# Side-chain chemistry at a nanobody interface with ABHD11

A site made largely of loops poses a mixed chemical problem: a binder must cover nonpolar side chains while satisfying the polar side chains and backbone groups between them. Here a 121-residue nanobody (VHH) faced such a site on the sn-1-specific diacylglycerol lipase ABHD11 of Trichonephila inaurata madagascariensis, whose sequence below may be one domain of the protein. Every structure and outcome was predicted, and none was measured.

Target: MIILWIANISFSQLFFAPMKLAYKVFEPVNGSNTRLSPLIFLHGIALSKEYWGNIPQIIANNTGRKAYVPDTRNHGESFWSEEFNDQLLMEDLFCFMDDIKAPKAVLIGHSMGGFIACKATLTAVRNS

Starting nanobody: EVQLVESGGGLVQAGGSLRLSCAASGRTSSIYKMGWFRQAPGKERTFVARIRWSDGSTYYADSVKGRFTISRDNAKNTVYLQMNSLKPEDTAIYYCAALTIISGYGLQTYWGQGTQVTVSS

Co-folded model of the target and the binder:
């Protein structure tokens, strides 16, 4: 499991019709601290947002951060695309962050999700 | 290495019904989910419905909810699309798709040849 933080990223609208990821939101029981960036949990290959069970709720409660748990493309309830590679998975994440209005996020990745998080972090640092 | 063969397309009056079938062969043990897409003339291919192989859970595009039903026969590696209350807007080539887990490469989508559905008013 790879846990990474992403610096502030501004991401433009896609040039083709953007496809939205399905996701679940976990609110801290004592309310979200809106000054803190959200958590984003990224599942591994052939899994889905349900992989995480109650973990996003527990971490949201302990950090005061809102937790978002998306299904990556081709998984769970998200769109089905013929194209599947690490570059596109990273671009989907950046579009997702823009959709939820989160210029920064704490990424928590499992397996494939960890590689997405790592690639996104390195890309954000290189372009900053 | 999954081959998909669709059948059941044709011409039908608005309000009518059709049932599409898609039989999978080859390395079918790797199938994660199967589903249907459609492509109207001059339009992009769009999602219609899918069924996940492990638990049979279904998901539908909003435009077909309540009218179309996806189902499967695991023993035959076949999925079906029951299309009811057909509208002229449903006219398209319907493609069967299978999403497979491939070793060392992640996920791969395989496509059928497509079957024409024409709904006349």
């Amino acid at each position: 499991m790879i846990i990474l933080w992403i610096a502030n990223i501004s991401f433009s609208q896609l040039f083709f019709a953007p496809m939205k990821l399905a996701y679940k939101v976990f609110e801290p029981v004592n309310g979200s601290n809106t000054r803190l960036s959200p958590l984003i949990f990224l599942h591994g290959i052939a899994l889905s947002k349900e992989y995480w069970g109650n973990i996003p709720q527990i971490i949201a409660n302990n950090t005061g951060r809102k937790a978002y748990v998306p299904d990556t493309r081709n998984h769970g309830e998200s769109f089905w695309s013929e194209e599947f590679n690490d570059q596109l998975l990273m671009e989907d994440l950046f579009c997702f962050m823009d959709d939820i209005k989160a210029p920064k996020a704490v990424l928590i990745g499992h397996s494939m999700g960890g590689f997405i998080a790592c690639k996104a972090t390195l890309t954000a640092v290189r372009n900053s | 290495e999954v081959q998909l063969v669709e059948s059941g397309g044709g011409l039908v009056q608005a309000g009518g019904s059709l049932r599409l079938s898609c039989a999978a062969s080859g390395r079918t043990s790797s199938i994660y989910k199967m589903g249907w897409f459609r492509q109207a003339p001059g339009k992009e291919r769009t999602f219609v419905a899918r069924i996940r192989w492990s638990d049979g859970s279904t998901y539908y595009a909003d435009s077909v909810k309540g009218r179309f039903t996806i189902s499967r026969d695991n023993a035959k590696n076949t999925v079906y699309l029951q299309m009811n209350s057909l509208k002229p807007e449903d006219t398209a080539i319907y493609y069967c798709a299978a999403l497979t887990i491939i070793s060392g490469y992640g996920l791969q989508t395989y496509w059928g040849q497509g079957t024409q559905v024409t709904v006349s008013s």

Residues were numbered sequentially along each chain, without an antibody numbering scheme. Each design was built from and compared with the best so far, called the reference. The first reference was the starting nanobody, which could not be placed on the target with confidence.

## 1. L99W + G106V

Both mutations enlarged residues in the binder's CDR3, where neither Leu99 nor Gly106 had reliable contacts. The design ranked lower and was dropped. Its placement was also uncertain, so the added hydrophobic bulk could not be tied to any particular interaction.

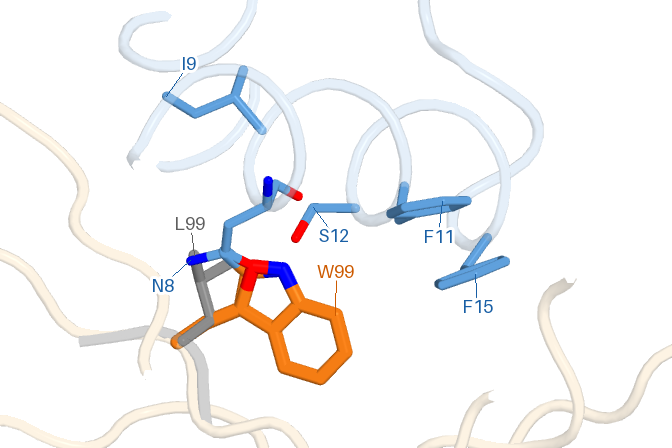
L99W near target Ile9, Phe11 and Phe15, with the old binder overlaid on the new pose (in close-ups, old side chains are gray, new ones orange and target residues blue). Here and below, any dashes link polar atoms that lie close in one sampled model; the description keeps to bonds found in a majority of the models.

## 2. Y105N

Binder Tyr105, in CDR3, likewise had no established partner. With asparagine in its place, the design came out ahead in the prediction and became the reference. A defined pose emerged, with Asn105 against the target's helical residues Met112 and Phe115. An amide is no obvious match for these nonpolar groups, so the gain may have come from removing a bulky ring or changing the loop's preferred shape.

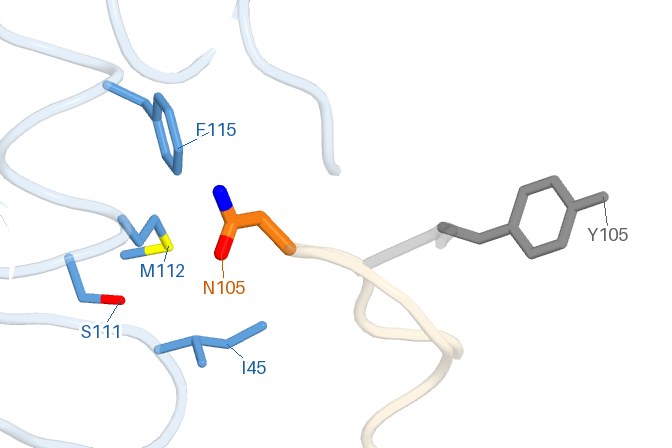
Y105N near target Ile45, Met112 and Phe115, with the old binder overlaid on the new pose.

## 3. L99A

In the new reference, CDR3 Leu99 packed against target Asn74 and Trp80. Shortening it to alanine was strongly disfavored by the calculation. No reliable pose remained, probably because a methyl group could not fill the space that leucine had occupied beside the indole ring.

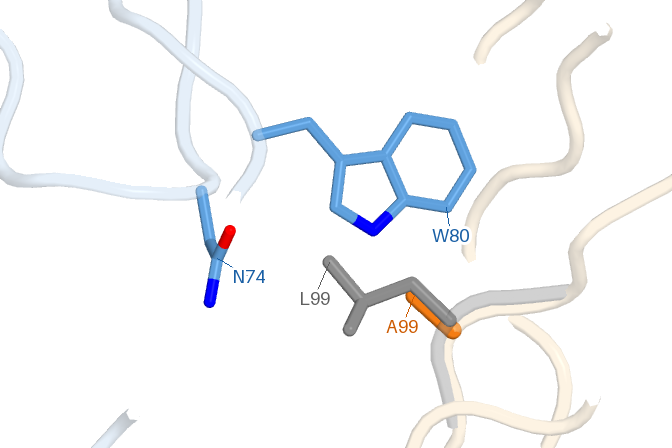
L99A near target Asn74 and Trp80, with the variant overlaid on the earlier pose.

## 4. Y32N

Binder Tyr32, in CDR1, rested on target Ala46 and His75. The asparagine variant ranked far lower and lost its defined placement. A small amide presumably could not replace the broad surface that the aromatic ring had presented to these two loop segments.

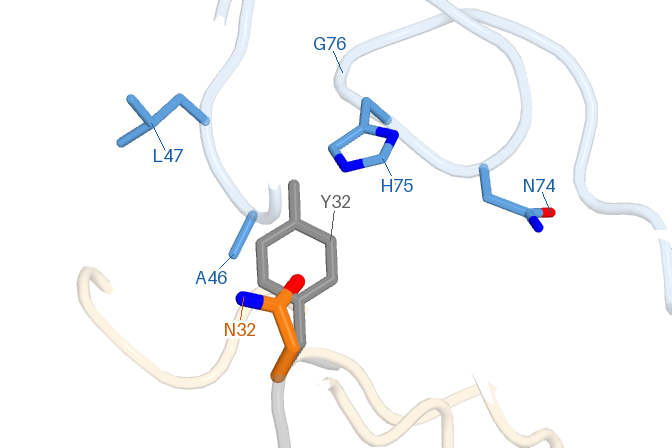
Y32N near target Ala46, Asn74 and His75, with the variant overlaid on the earlier pose.

## 5. Y32L + L107I

Leucine replaced binder Tyr32, the partner of target Ala46 and His75, while isoleucine replaced CDR3 Leu107, which lay against target Ile45 and Phe84. The pair came out far behind in the prediction. The pose became uncertain although both new residues were hydrophobic, suggesting that shape mattered. Either the missing ring or the altered branching could have been responsible.

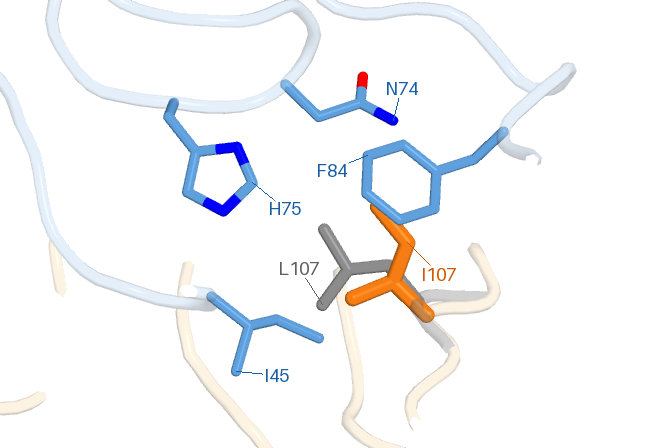
L107I near target Ile45 and Phe84, with the variant overlaid on the earlier pose.

## 6. Y32S + R50K

This design changed binder Tyr32 together with CDR2 Arg50, which hydrogen-bonded to the backbone of target Gly76 and packed on Trp80. It was predicted to bind much more weakly, and no dependable pose was found. Lysine kept the charge but lacked arginine's flat guanidinium group, which suits both hydrogen bonding and ring packing. However, losing the tyrosine might alone have explained the result.

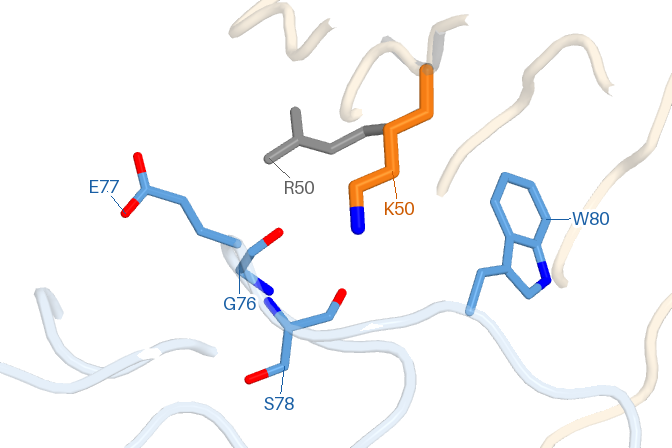
R50K near target Gly76 and Trp80, with the variant overlaid on the earlier pose.

## 7. L99W

Tryptophan was now introduced by itself at binder Leu99, next to target Asn74 and Trp80. The calculation strongly disfavored it, and the binder could no longer be placed reliably. Together with the alanine result, this suggested a space of limited size, which leucine filled and an indole overcrowded.

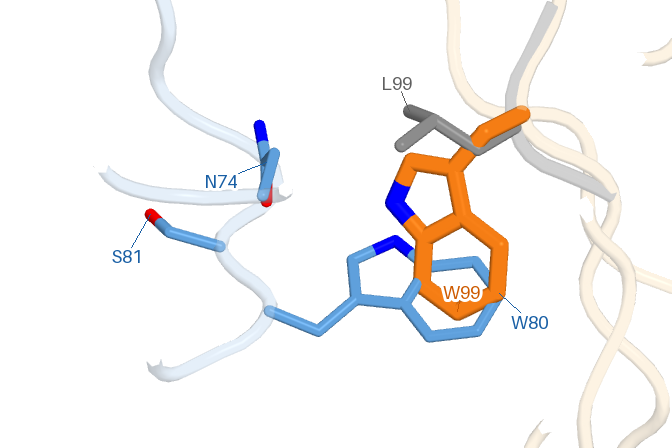
L99W near target Asn74 and Trp80, with the variant overlaid on the earlier pose.

## 8. G104E

CDR3 Gly104 only grazed target Ile45. The glutamate variant ranked higher and became the reference, retaining Y105N. Glu104 also just brushed Ile45, so the contacts did not explain the gain. Replacing glycine may have restricted the loop's flexibility while leaving the new charge in solvent.

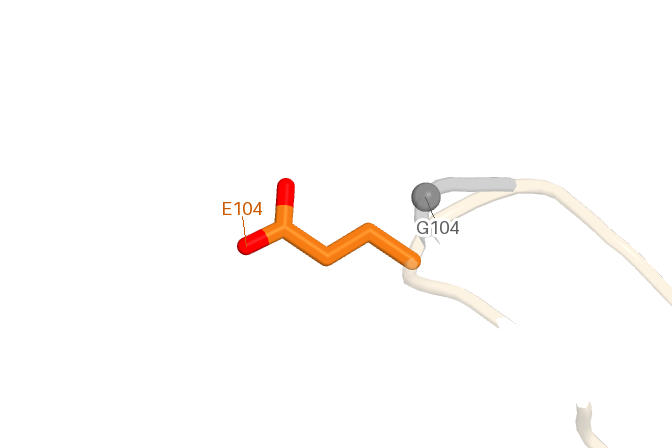
G104E, with no target residue close enough to be drawn.

## 9. R52I + G106K

Both binder positions were peripheral: CDR2 Arg52 lightly touched target Ser48 and Gly76, and CDR3 Gly106 skimmed Ile45 and Phe84. The calculation favored the pair, and both mutations joined the reference. Ile52 had no persistent target contact, and Lys106 remained as marginal as the glycine. No new interaction accounted for the improvement, and neither mutation could be credited alone.

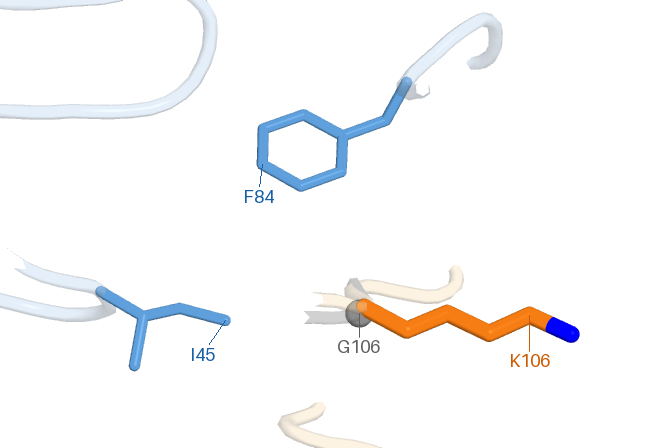
G106K near target Ile45 and Phe84.

## 10. Y59H

Binder Tyr59, in CDR2, packed against target Glu77. Histidine left the ranking essentially unchanged, and the reference kept tyrosine. His59 made the same contact, suggesting that a smaller, more polar ring served about equally well beside this acidic residue.

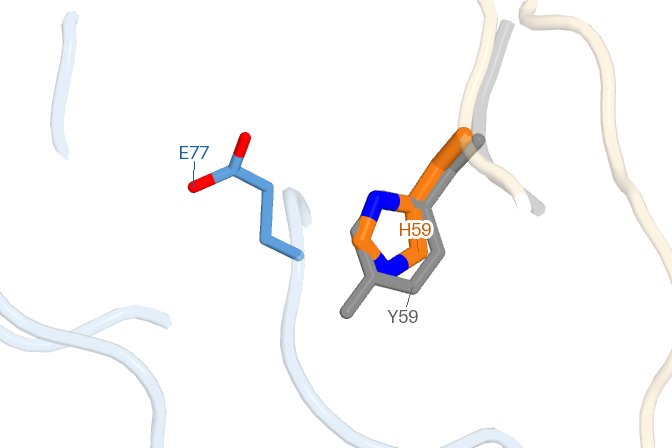
Y59H near target Glu77.

## 11. Y32W + K33M

Two neighbors in CDR1 were mutated: Tyr32, on target Ala46 and His75, and Lys33, which hydrogen-bonded to the backbone of target Asn74 and packed on Trp80. The design ranked far lower. Trp32 kept tyrosine's partners, reached Ile45 and hydrogen-bonded to the Asn74 backbone, while Met33 packed on Asn74 and Trp80 without lysine's hydrogen bond.

The pose also shifted, separating binder Ile101 from target Ala46 and breaking the hydrogen bonds from binder Thr109 to target Trp80 and from binder Trp111 to target Glu82. These losses apparently outweighed the local gains, although the shift could not be assigned to either mutation.

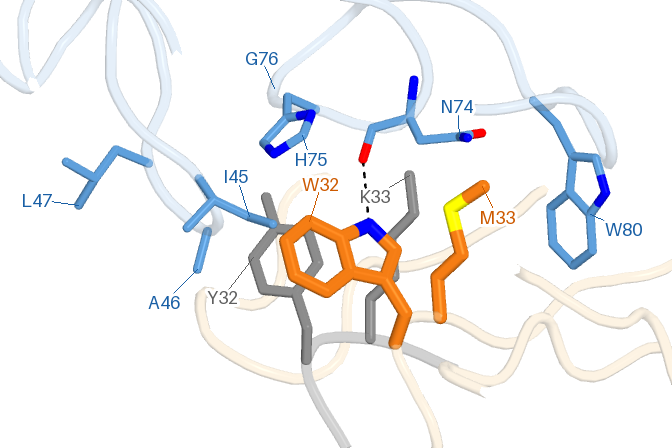
Y32W + K33M among target Ile45, Ala46, Asn74, His75 and Trp80.

## 12. K33Y + N105Y

Tyrosine replaced binder Lys33, the partner of target Asn74 and Trp80, and returned to position 105, where asparagine now only brushed target Ile45, Phe84, Met112 and Phe115. Predicted binding was much weaker, with no trustworthy pose. A rigid ring probably could not mimic lysine's flexible chain and terminal amine, but the design also reversed an earlier gain, so the cause remained ambiguous.

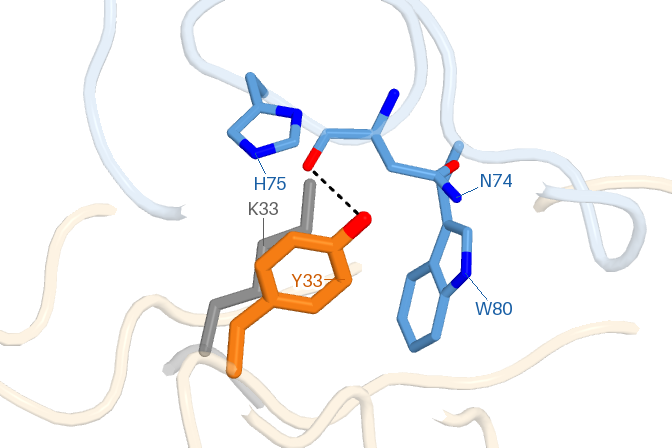
K33Y near target Asn74, His75 and Trp80.

## 13. Y32H + E104I

Histidine replaced binder Tyr32 at target Ala46 and His75, and isoleucine replaced CDR3 Glu104, then in slight contact with target Ile45 and Met112. This combination fell far behind in the prediction. His32 retained Ala46 but lost His75, while Ile104 packed on Phe115. The smaller ring may have covered too little surface, or losing the glutamate may have disturbed CDR3. The new hydrophobic contact evidently did not compensate.

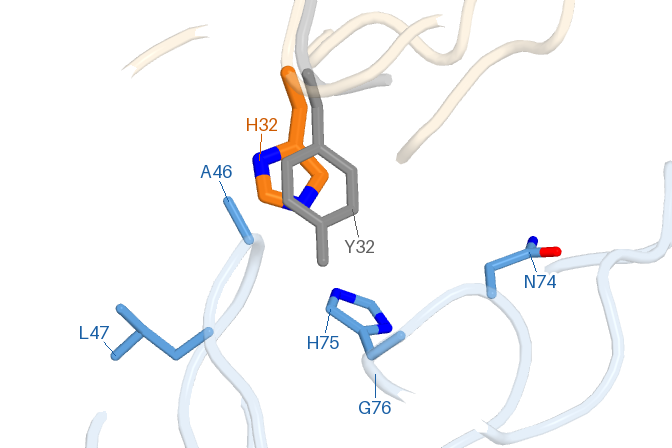
Y32H near target Ala46, Asn74 and His75.

## 14. T109P

CDR3 Thr109 both hydrogen-bonded to and packed against target Trp80. Proline was heavily disfavored by the calculation, and the pose became uncertain. Lacking both a hydroxyl and a backbone NH, proline may have removed the hydrogen bond, and its ring could also have distorted the base of the loop.

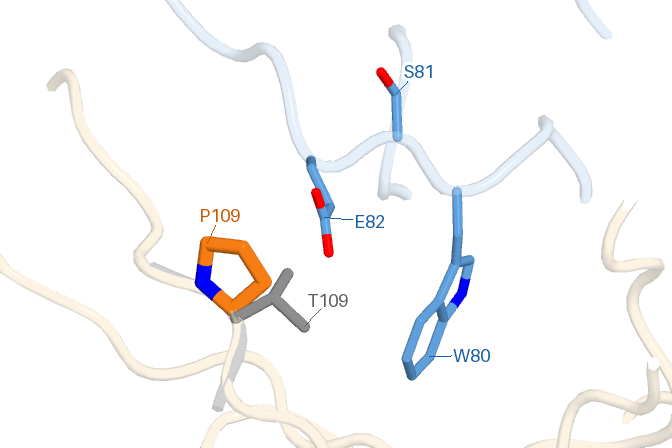
T109P near target Trp80, Ser81 and Glu82.

## 15. L107T

Binder Leu107 lay against target Ile45 and Phe84. The threonine variant ranked about level with the reference and was not carried forward. Thr107 kept Phe84, gave up Ile45 and formed a hydrogen bond to Asn74, while binder Ile101 picked up the Ile45 contact. These gains plausibly offset the smaller hydrophobic surface.

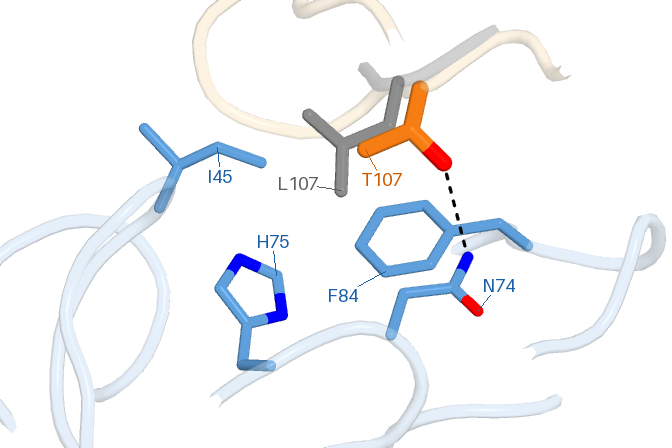
L107T near target Ile45, Asn74 and Phe84.

## 16. K106S

CDR3 Lys106 made only glancing contact with target Ile45 and Phe84. Serine made no appreciable difference to the prediction, so lysine stayed. Ser106 touched the same residues just as lightly, implying that neither a long side chain nor a positive charge was needed there.

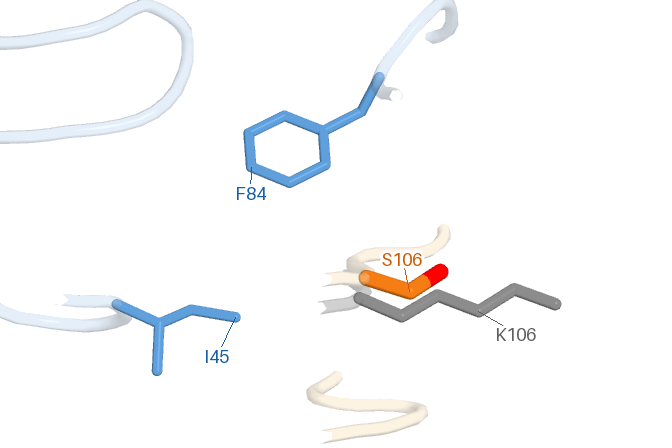
K106S near target Ile45 and Phe84.

## What the target wants from a binder

The best design was the ninth, carrying R52I + G104E + Y105N + G106K. It ranked far higher than the starting nanobody, although confidence in its predicted interface was only moderate.

Final nanobody: EVQLVESGGGLVQAGGSLRLSCAASGRTSSIYKMGWFRQAPGKERTFVARIIWSDGSTYYADSVKGRFTISRDNAKNTVYLQMNSLKPEDTAIYYCAALTIISENKLQTYWGQGTQVTVSS

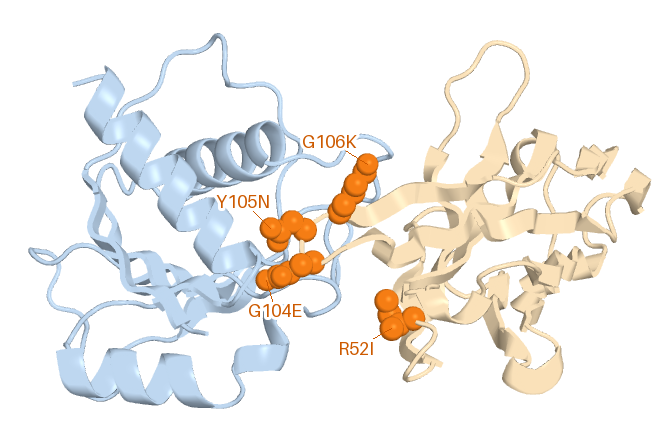
The final complex, with the target pale blue, the binder pale orange and side chains that differ from the start shown as orange spheres.

The modelled interface centered on target Trp80, surrounded by binder Lys33, Arg50, Ala97, Leu99, Thr109 and the framework residues Phe37 and Phe47. Around this indole, the predictions favored a medium-sized aliphatic side chain at position 99 and retention of the hydrogen-bonding threonine at 109. Lys33 and Arg50 combined packing with hydrogen bonds to the target backbone at Asn74 and Gly76, though neither was mutated alone.

Tyrosine was the favored residue at binder position 32, against target Ala46 and His75. Every design that replaced it ranked far lower, but only asparagine was tested in isolation. Binder Ile101 on target Ala46 and framework Trp111, hydrogen-bonded to target Glu82, also contributed contacts but were never varied. There was more latitude at binder position 59, which accepted either tyrosine or histidine, and at 107, which accepted leucine or threonine.

The retained mutations all lay at the margins of the final interface. The predictions favored asparagine at 105 and glutamate at 104, and favored Ile52 and Lys106 as a pair, with serine comparable at 106. They argued against shrinking or greatly enlarging Leu99, putting proline at 109, replacing Tyr32, and gaining local contacts at the cost of the wider pose.